# Side-chain preferences of a nanobody against a Bhargavaea phage protein

## The target and its site

The target was a phage protein from Bhargavaea, possibly a single domain of it.

Target sequence: MNDDVLKKSETNETTYLGESRERIRRKLELLLETIPEGIEKAESGDTEYTAAYLSAIEKIIIAILEEEAIAFERLVTRQE

Starting nanobody: QVQLQESGGGLVQAGGSLRLSCAASGSISSFNFMTWYRQAPGKQREWVATMFSDGDILYASSVEGRFTLSRDNAKNTVYLQMNSLKPEDTAVYYCNLQGQGFEYWGQGTQVTVSS

The two are predicted to dock like this:
């Protein structure tokens, strides 16, 4: 097995973890983009829009938790 | 591996319409989010709209009422219909697809709105 294969394997793992952190950052940025609109809709009493905003927030948070679970599972399998 | 290709950009006069497409080279059935971003010269990238896997959609307030997201699952394509275009909509538009453990970006398509 040549060194290029081993280096690519290590690089792929490091790249995956770095990319996982960027995906989480992107999801957090989406929350920050939508928070001011959700607050304004809640203050105006738009009950249906407020519910839609809360549902979207929930979906984003679940996706962040799923990303963390995938990253943790990958780390635990590596340490086995 | 999924690749995303945007198309449909171009030059249009203010008040006009364009439809952008984001075509995926593979299945998109397990994504969490499909998002359009845009970036004007010298500015930071701006969120435009997001479609969730269940079909819910959020729009940035700057485009709400003028832009509409839709999806054609048979073609693995998401569309951004842009109506009542303004010069401030001028930007490179990027589509982004996120799922569990992956994120893909398109290369971007230029939209130029002349006054």

The site was helical. On the target, Arg23, Arg26 and Lys27 formed a basic patch facing the nanobody's CDR3 loop, with acidic Glu66 and Glu67 nearby. Target Leu30, Ala56 and Ile60 offered nonpolar surface, bordered by Lys59 opposite CDR2.

All structures, and every gain, loss or tie described here, were computed rather than measured. Numbering is sequential along each chain and follows no antibody scheme. Each candidate carried replacements in the nanobody and was compared with the parent, the best design up to that point.

## CDR3 and the basic patch

The first candidate changed Gln98 to Glu and Glu103 to Asp, and was superior by the score. Gln98 had hydrogen-bonded to target Lys27, whereas Glu98 formed salt bridges with both Lys27 and Arg26, despite lying near Glu67. Asp103 kept the bridge to target Arg26 and added one to Arg23, which also bonded to the backbone of binder Gly101. Better charge pairing probably explained the gain, and this candidate became the parent.

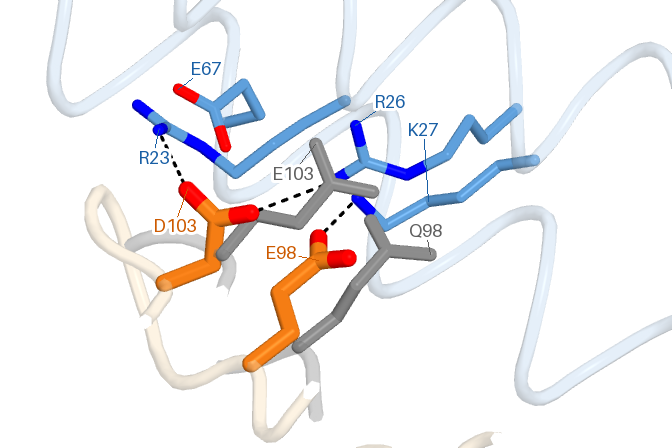
Gln98 to Glu and Glu103 to Asp beside target Arg23, Arg26, Lys27 and Glu67, with old side chains gray, new ones orange and target residues blue. Each close-up shows one of several predicted models, with close polar atoms joined by dashes; a bond that most other predictions lack is treated as absent in the text.

Changing Asp56 to Thr, Asn96 to Ser and Asp103 to Tyr gave a much lower predicted affinity. Thr56 in CDR2 gave up a salt bridge with target Lys59, and Ser96 lost a faint contact with Arg26. Tyr103 lay against both target arginines but could not pair with their charge, and binder Glu98 also lost its bridge to Arg26.

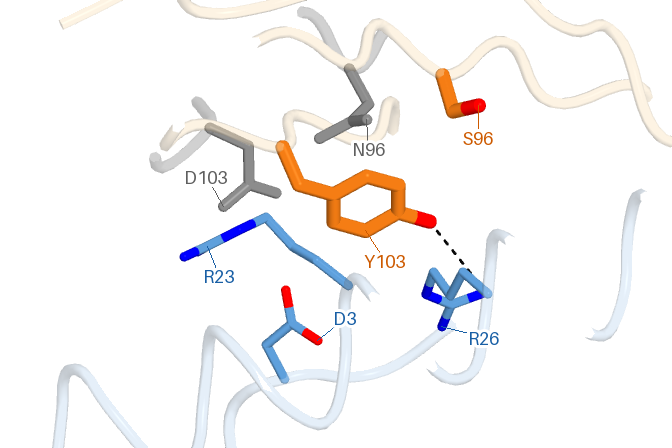
Asp103 to Tyr and Asn96 to Ser, with target Asp3, Arg23 and Arg26.

With Glu98 to Met and Phe102 to Trp, the design was inferior by the score. Neutral methionine only grazed the target residues that glutamate had bridged, and binder Asp103 lost its bridge to Arg23. Trp102 remained as marginal as phenylalanine, so the missing charge seemed the likelier cause.

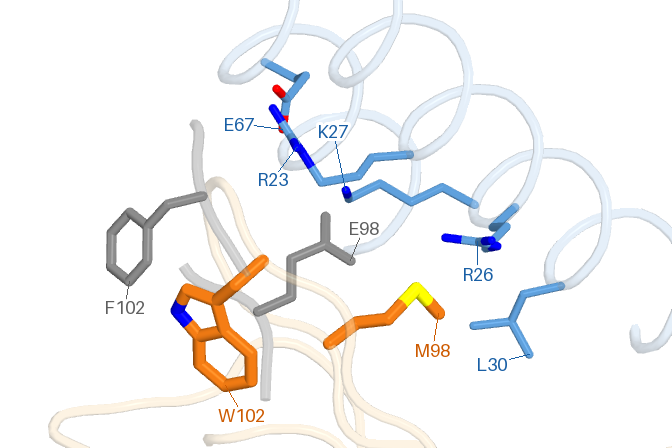
Glu98 to Met and Phe102 to Trp, with target Arg23, Arg26, Lys27 and Leu30.

## CDR2 and the surface around target Lys59

Predicted affinity was far lower after Asp54 to His and Phe102 to Tyr. Asp54 had formed a salt bridge with target Lys59, which a mostly neutral histidine would not be expected to keep. The complex could not be modelled reliably, however, so the new contacts were unknown.

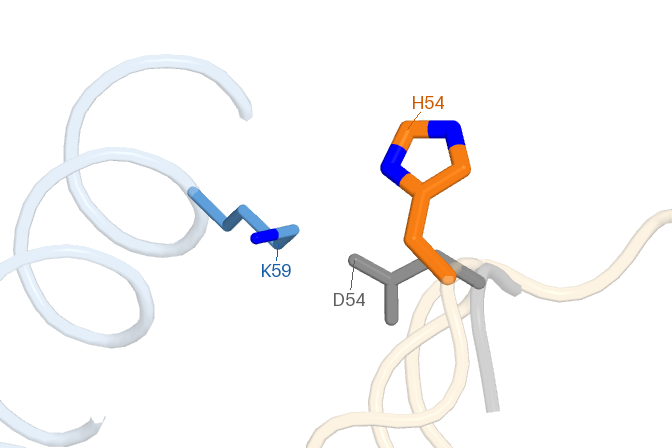
Asp54 to His, with target Lys59.

The next candidate combined Asp56 to Thr with Leu58 to Pro and was inferior by the score. Threonine again exchanged the bridge to target Lys59 for contact with Ala52. Proline met target Tyr53 but left Thr34 and Ala56, which leucine had covered, and it may also have strained the backbone.

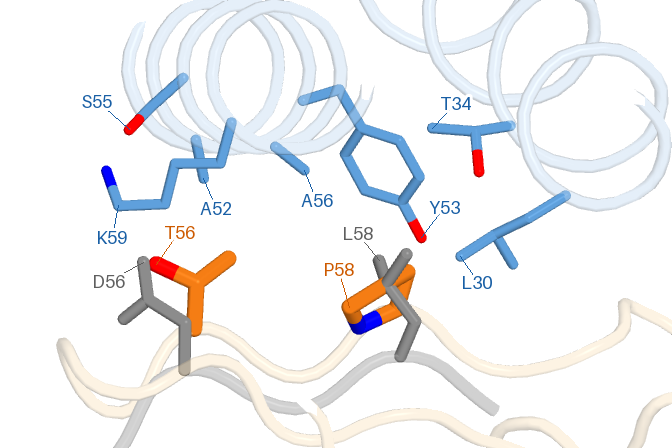
Leu58 to Pro and Asp56 to Thr, with target Thr34, Ala52, Tyr53, Ala56 and Lys59.

Phe52 to Trp, Asp56 to Trp and Leu58 to Phe together lowered the predicted affinity. Trp52 reached the same target residues as before: Ala56, Lys59 and Ile60. Trp56 lay over target Ala52 and Ala56 without a bridge to Lys59, while Phe58 shifted from Ala56 to Tyr53. The added aromatic bulk apparently did not repay the lost polar interaction.

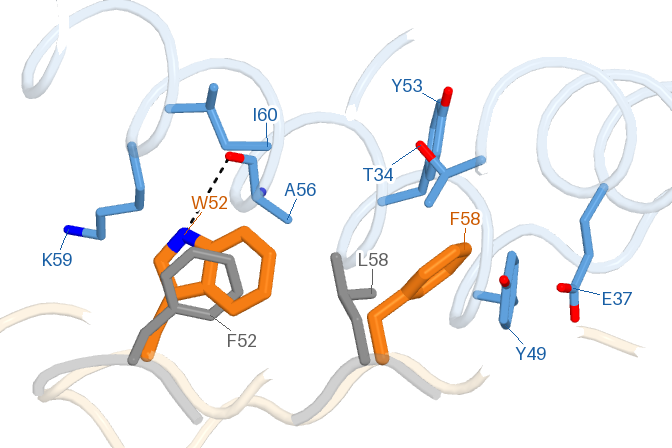
Leu58 to Phe and Phe52 to Trp, with target Thr34, Tyr53, Ala56, Lys59 and Ile60.

A candidate bearing Asp54 to His and Leu58 to Met was markedly inferior by the score. Once more, no dependable binding arrangement emerged. Both such cases shared His54, which suggested, without proving, that the aspartate facing target Lys59 mattered.

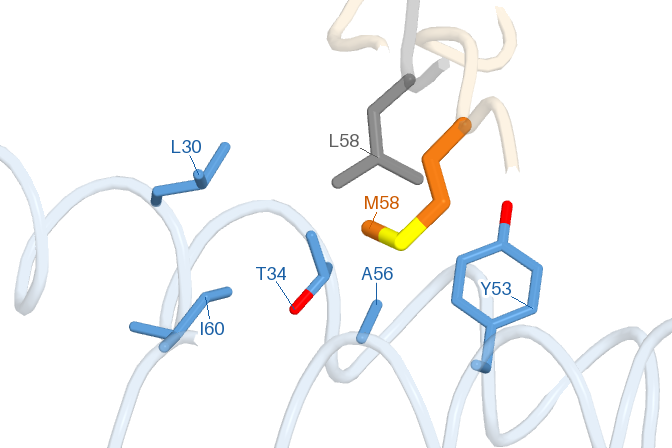
Leu58 to Met, with target Leu30, Thr34, Tyr53, Ala56 and Ile60.

When Leu58 to Phe was paired with Asp103 to Thr, predicted affinity was much lower. Phe58 left target Thr34 and rested against Ala52, Tyr53 and Ala56. In CDR3, Thr103 offered only a hydrogen bond to target Arg26 where aspartate had bridged both arginines, plausibly the greater loss.

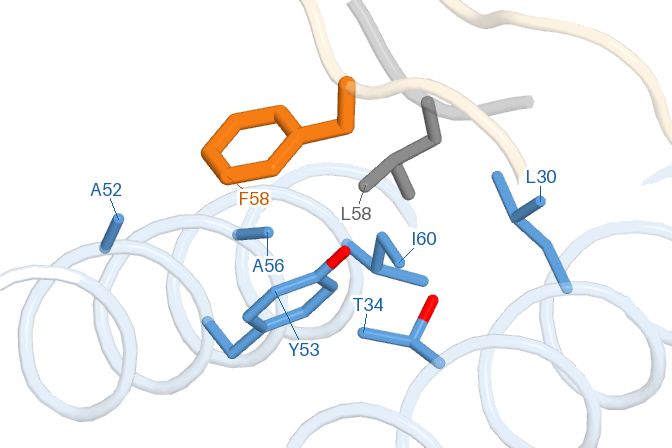
Leu58 to Phe, with target Thr34, Ala52, Tyr53 and Ala56.

## CDR1 and its neighbouring loops

Phe33 to Ile with Gln100 to Lys yielded a higher predicted affinity. In CDR3, Lys100 turned a hydrogen bond with target Glu66 into a salt bridge. In CDR1, Ile33 only brushed target Lys27 and Ala63, whereas phenylalanine had rested against these and Ile60. The new charge pair was the more evident explanation, although neither replacement was tested alone. Both passed into the new parent.

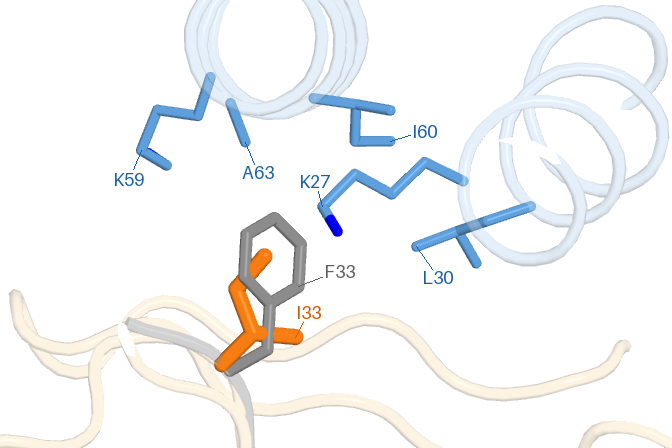
Phe33 to Ile, with target Lys27, Ile60 and Ala63.

The combination of Asp54 to Asn and Asn96 to Glu was far inferior by the score. Asn54 still touched target Lys59 but lacked the charge for a salt bridge. Glu96 gained a bridge to target Arg26, yet binder Glu98 lost its own, as though the two acids competed. The bridge from binder Lys100 to target Glu66 also disappeared.

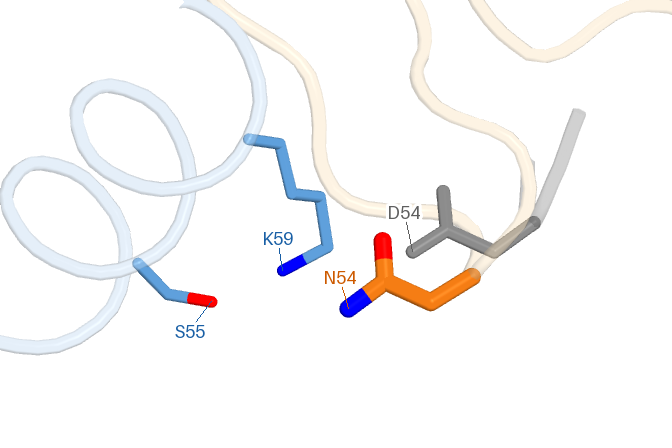
Asp54 to Asn, with target Ser55 and Lys59.

Replacing Ile33 with Val and Thr50 with Trp left predicted affinity lower. Val33 contacted target Ile60, and Trp50 in CDR2 spread from Leu30 onto Thr34, Ala56 and Ile60. Binder Asp54 and Leu58 meanwhile lost packing with target Lys59 and Ala56, respectively, so the large ring may have crowded its neighbours.

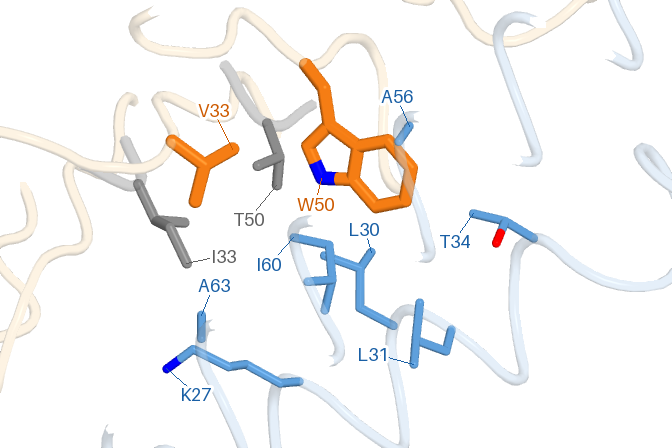
Thr50 to Trp and Ile33 to Val, with target Leu30, Thr34, Ala56 and Ile60.

Glu98 to Leu and Gly101 to Ala produced a design greatly inferior by the score. Leu98 touched target Lys27 but could form neither of glutamate's salt bridges. Ala101 lacked glycine's backbone hydrogen bond to target Arg23, and binder Asp103 lost its bridge to that arginine, leaving much of the basic patch unpaired.

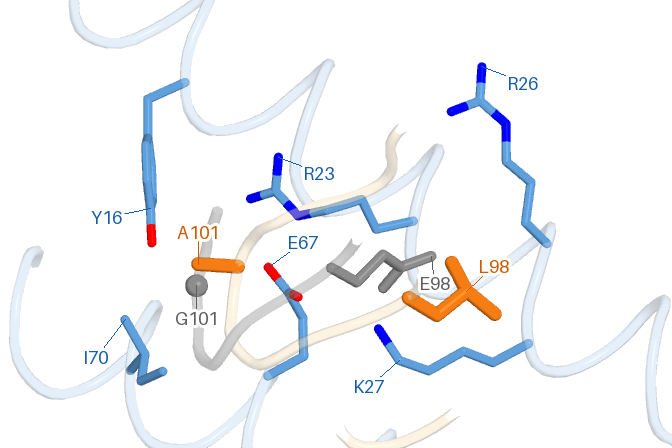
Glu98 to Leu and Gly101 to Ala, with target Arg23, Arg26, Lys27 and Glu67.

For Gly101 to Tyr with Asp103 to Glu, predicted affinity was substantially lower. Tyr101 preserved the backbone bond to target Arg23 and reached Ile70. The longer Glu103, however, bridged only Arg26, and binder Glu98 lost its bridge to that residue. Extra nonpolar contact seemed a poor exchange for these charge pairs.

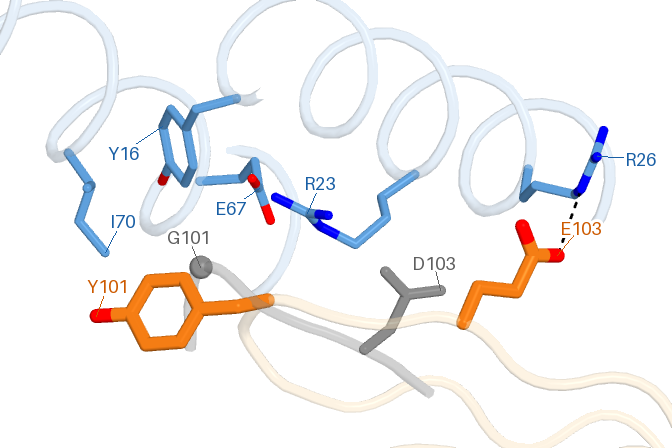
Gly101 to Tyr and Asp103 to Glu, with target Arg23, Arg26 and Ile70.

## Polar and nonpolar contacts across the site

A candidate with Asn32 to Asp, Ile33 to Leu and Asp56 to Gln was superior by the score. Leu33 sat more fully against target Lys27. Gln56 surrendered the salt bridge to target Lys59 but hydrogen-bonded to that lysine and to the backbone of Ala52, while touching Ala56. Unlike threonine or tryptophan, it thus kept a polar link to the lysine. Asp32 lay near the similarly charged target Glu66, so its contacts suggested no benefit. All three replacements were carried forward.

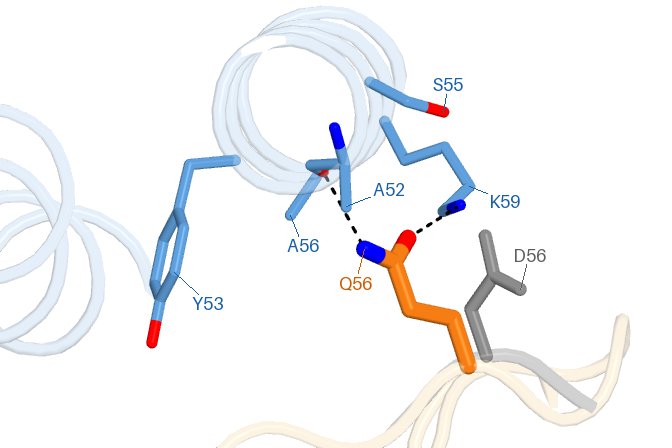
Asp56 to Gln, with target Ala52, Ala56 and Lys59.

Leu33 to Phe, together with Phe102 to Gly, gave a lower predicted affinity. Phe33 regained target Ile60 and Ala63, but binder Thr50 lost contact with Leu30, and Gly102 no longer skimmed Arg23. These contacts did not clearly explain the result, although glycine may have loosened CDR3.

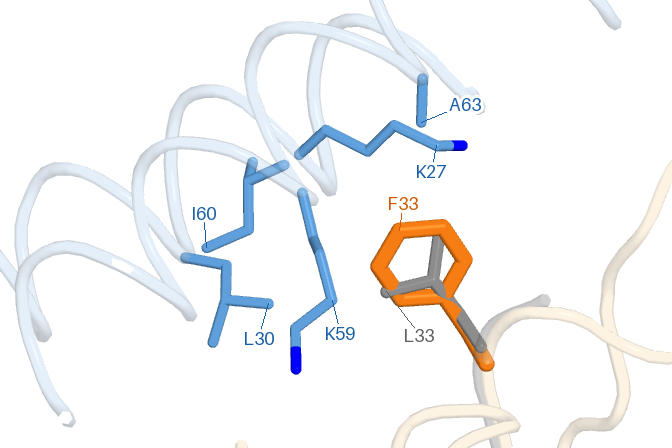
Leu33 to Phe, with target Lys27, Leu30, Ile60 and Ala63.

The design carrying Lys100 to Ile and Gly101 to Phe was inferior by the score, and by a wide margin. Ile100 could not bridge to target Glu66, though its backbone took over the bond to Arg23, while Phe101 lay against Tyr16. Losing the charge pair, or the conformational freedom of glycine, could have been responsible.

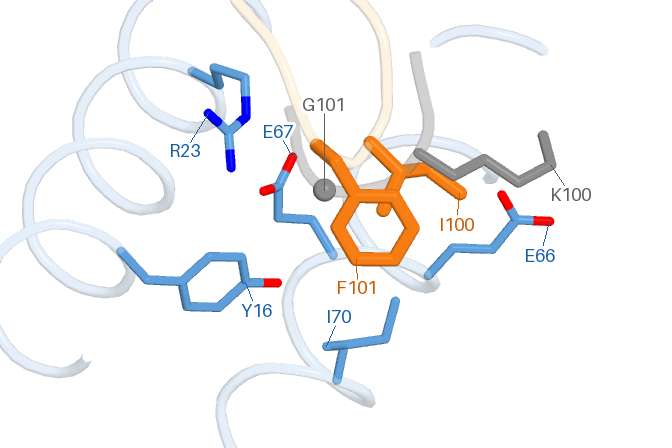
Gly101 to Phe and Lys100 to Ile, with target Tyr16, Arg23 and Glu66.

Changing Glu98 to Asp and Asp103 to Glu resulted in lower predicted affinity. Net charge was unchanged, but Asp98 no longer reached target Arg26, and Glu103 no longer bridged Arg23. The patch therefore appeared to select side-chain length as well as charge.

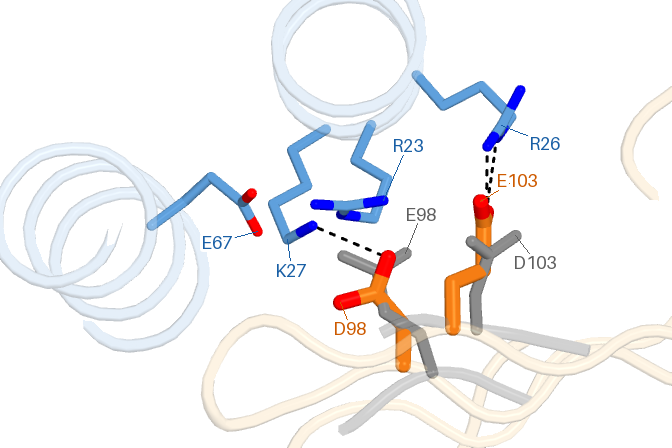
Glu98 to Asp and Asp103 to Glu, with target Arg23, Arg26 and Lys27.

Leu33 to Tyr with Asp54 to Asn was considerably inferior by the score. Tyr33 added contact with target Leu30 as binder Thr50 lost it. Asn54 again touched target Lys59 without a salt bridge, adding to the indirect evidence that this position needed an acid.

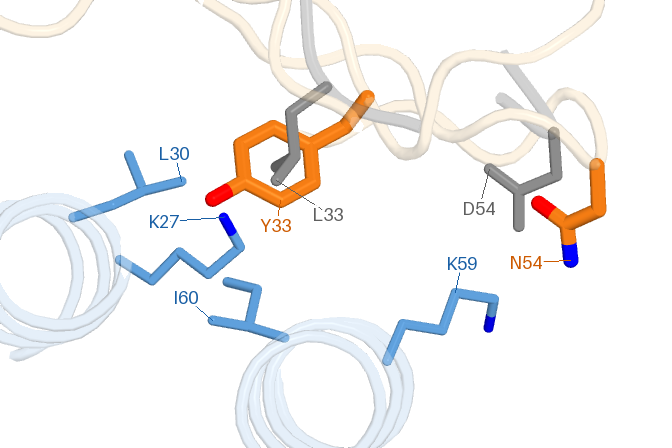
Leu33 to Tyr and Asp54 to Asn, with target Lys27, Leu30 and Lys59.

After Leu58 to Trp, Asn96 to Glu and Gly101 to Asp, predicted affinity was far lower. Trp58 extended onto target Leu30 and Ile60, Glu96 bridged Arg26, and Asp101 kept the backbone bond to Arg23 while meeting Tyr16 and Ile70. Binder Tyr37 and Gln56 lost packing with target Arg26 and Ala56, respectively, but the contacts did not account for so large a decline.

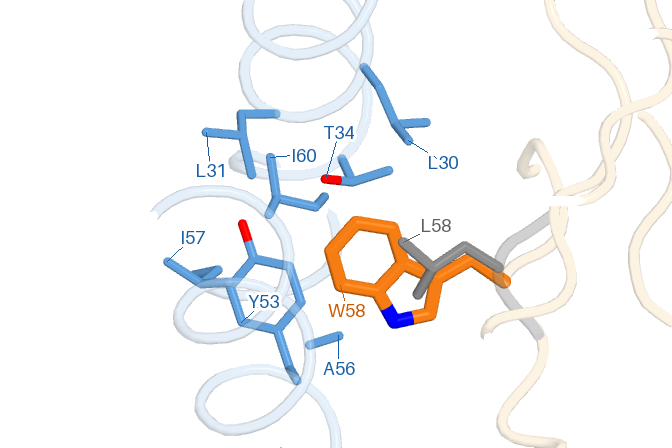
Leu58 to Trp, with target Leu30, Thr34, Tyr53, Ala56 and Ile60.

## The resulting interface

The best design carried Asp32, Leu33, Gln56, Glu98, Lys100 and Asp103. It was far superior to the starting nanobody by the score, and its interface was predicted with confidence.

Final nanobody: QVQLQESGGGLVQAGGSLRLSCAASGSISSFDLMTWYRQAPGKQREWVATMFSDGQILYASSVEGRFTLSRDNAKNTVYLQMNSLKPEDTAVYYCNLEGKGFDYWGQGTQVTVSS

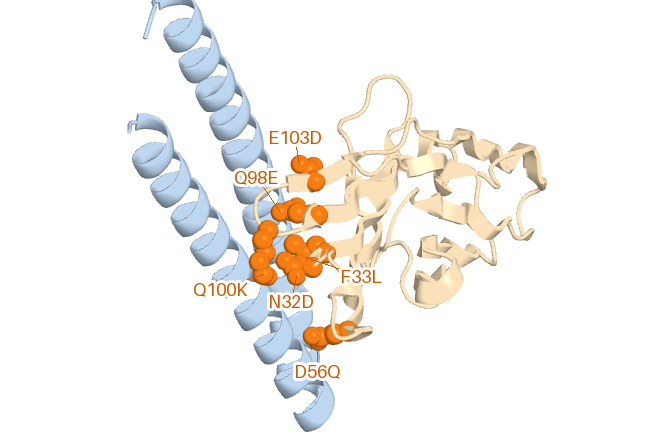
The whole final complex, with the target pale blue, the binder pale orange and side chains that differ from the start as orange spheres.

Because replacements always came in groups, the preferences at single positions remained inferences. The predictions chiefly favored well-placed charges. In CDR3, these were Glu98 for target Arg26 and Lys27, Asp103 for Arg23 and Arg26, and Lys100 for Glu66, with Gly101 offering its backbone to Arg23. In CDR2, they favored Asp54 opposite target Lys59, supported by a hydrogen-bonding glutamine at 56.

For nonpolar contact, the favored design used Leu33 against target Lys27, Phe52 over Ala56, Lys59 and Ile60, and Leu58 over Thr34, Tyr53 and Ala56. Binder Trp47 and the small Thr50 covered target Leu30, while framework Tyr37 and Trp105 lay against Arg26.

The predictions argued against neutralizing binder positions 54, 98 or 103, exchanging the lengths of the two CDR3 acids, adding another acid at 96, or replacing Gly101. Introducing larger aromatic residues at 33, 50 or 58 never accompanied a gain, even when they touched more of the target.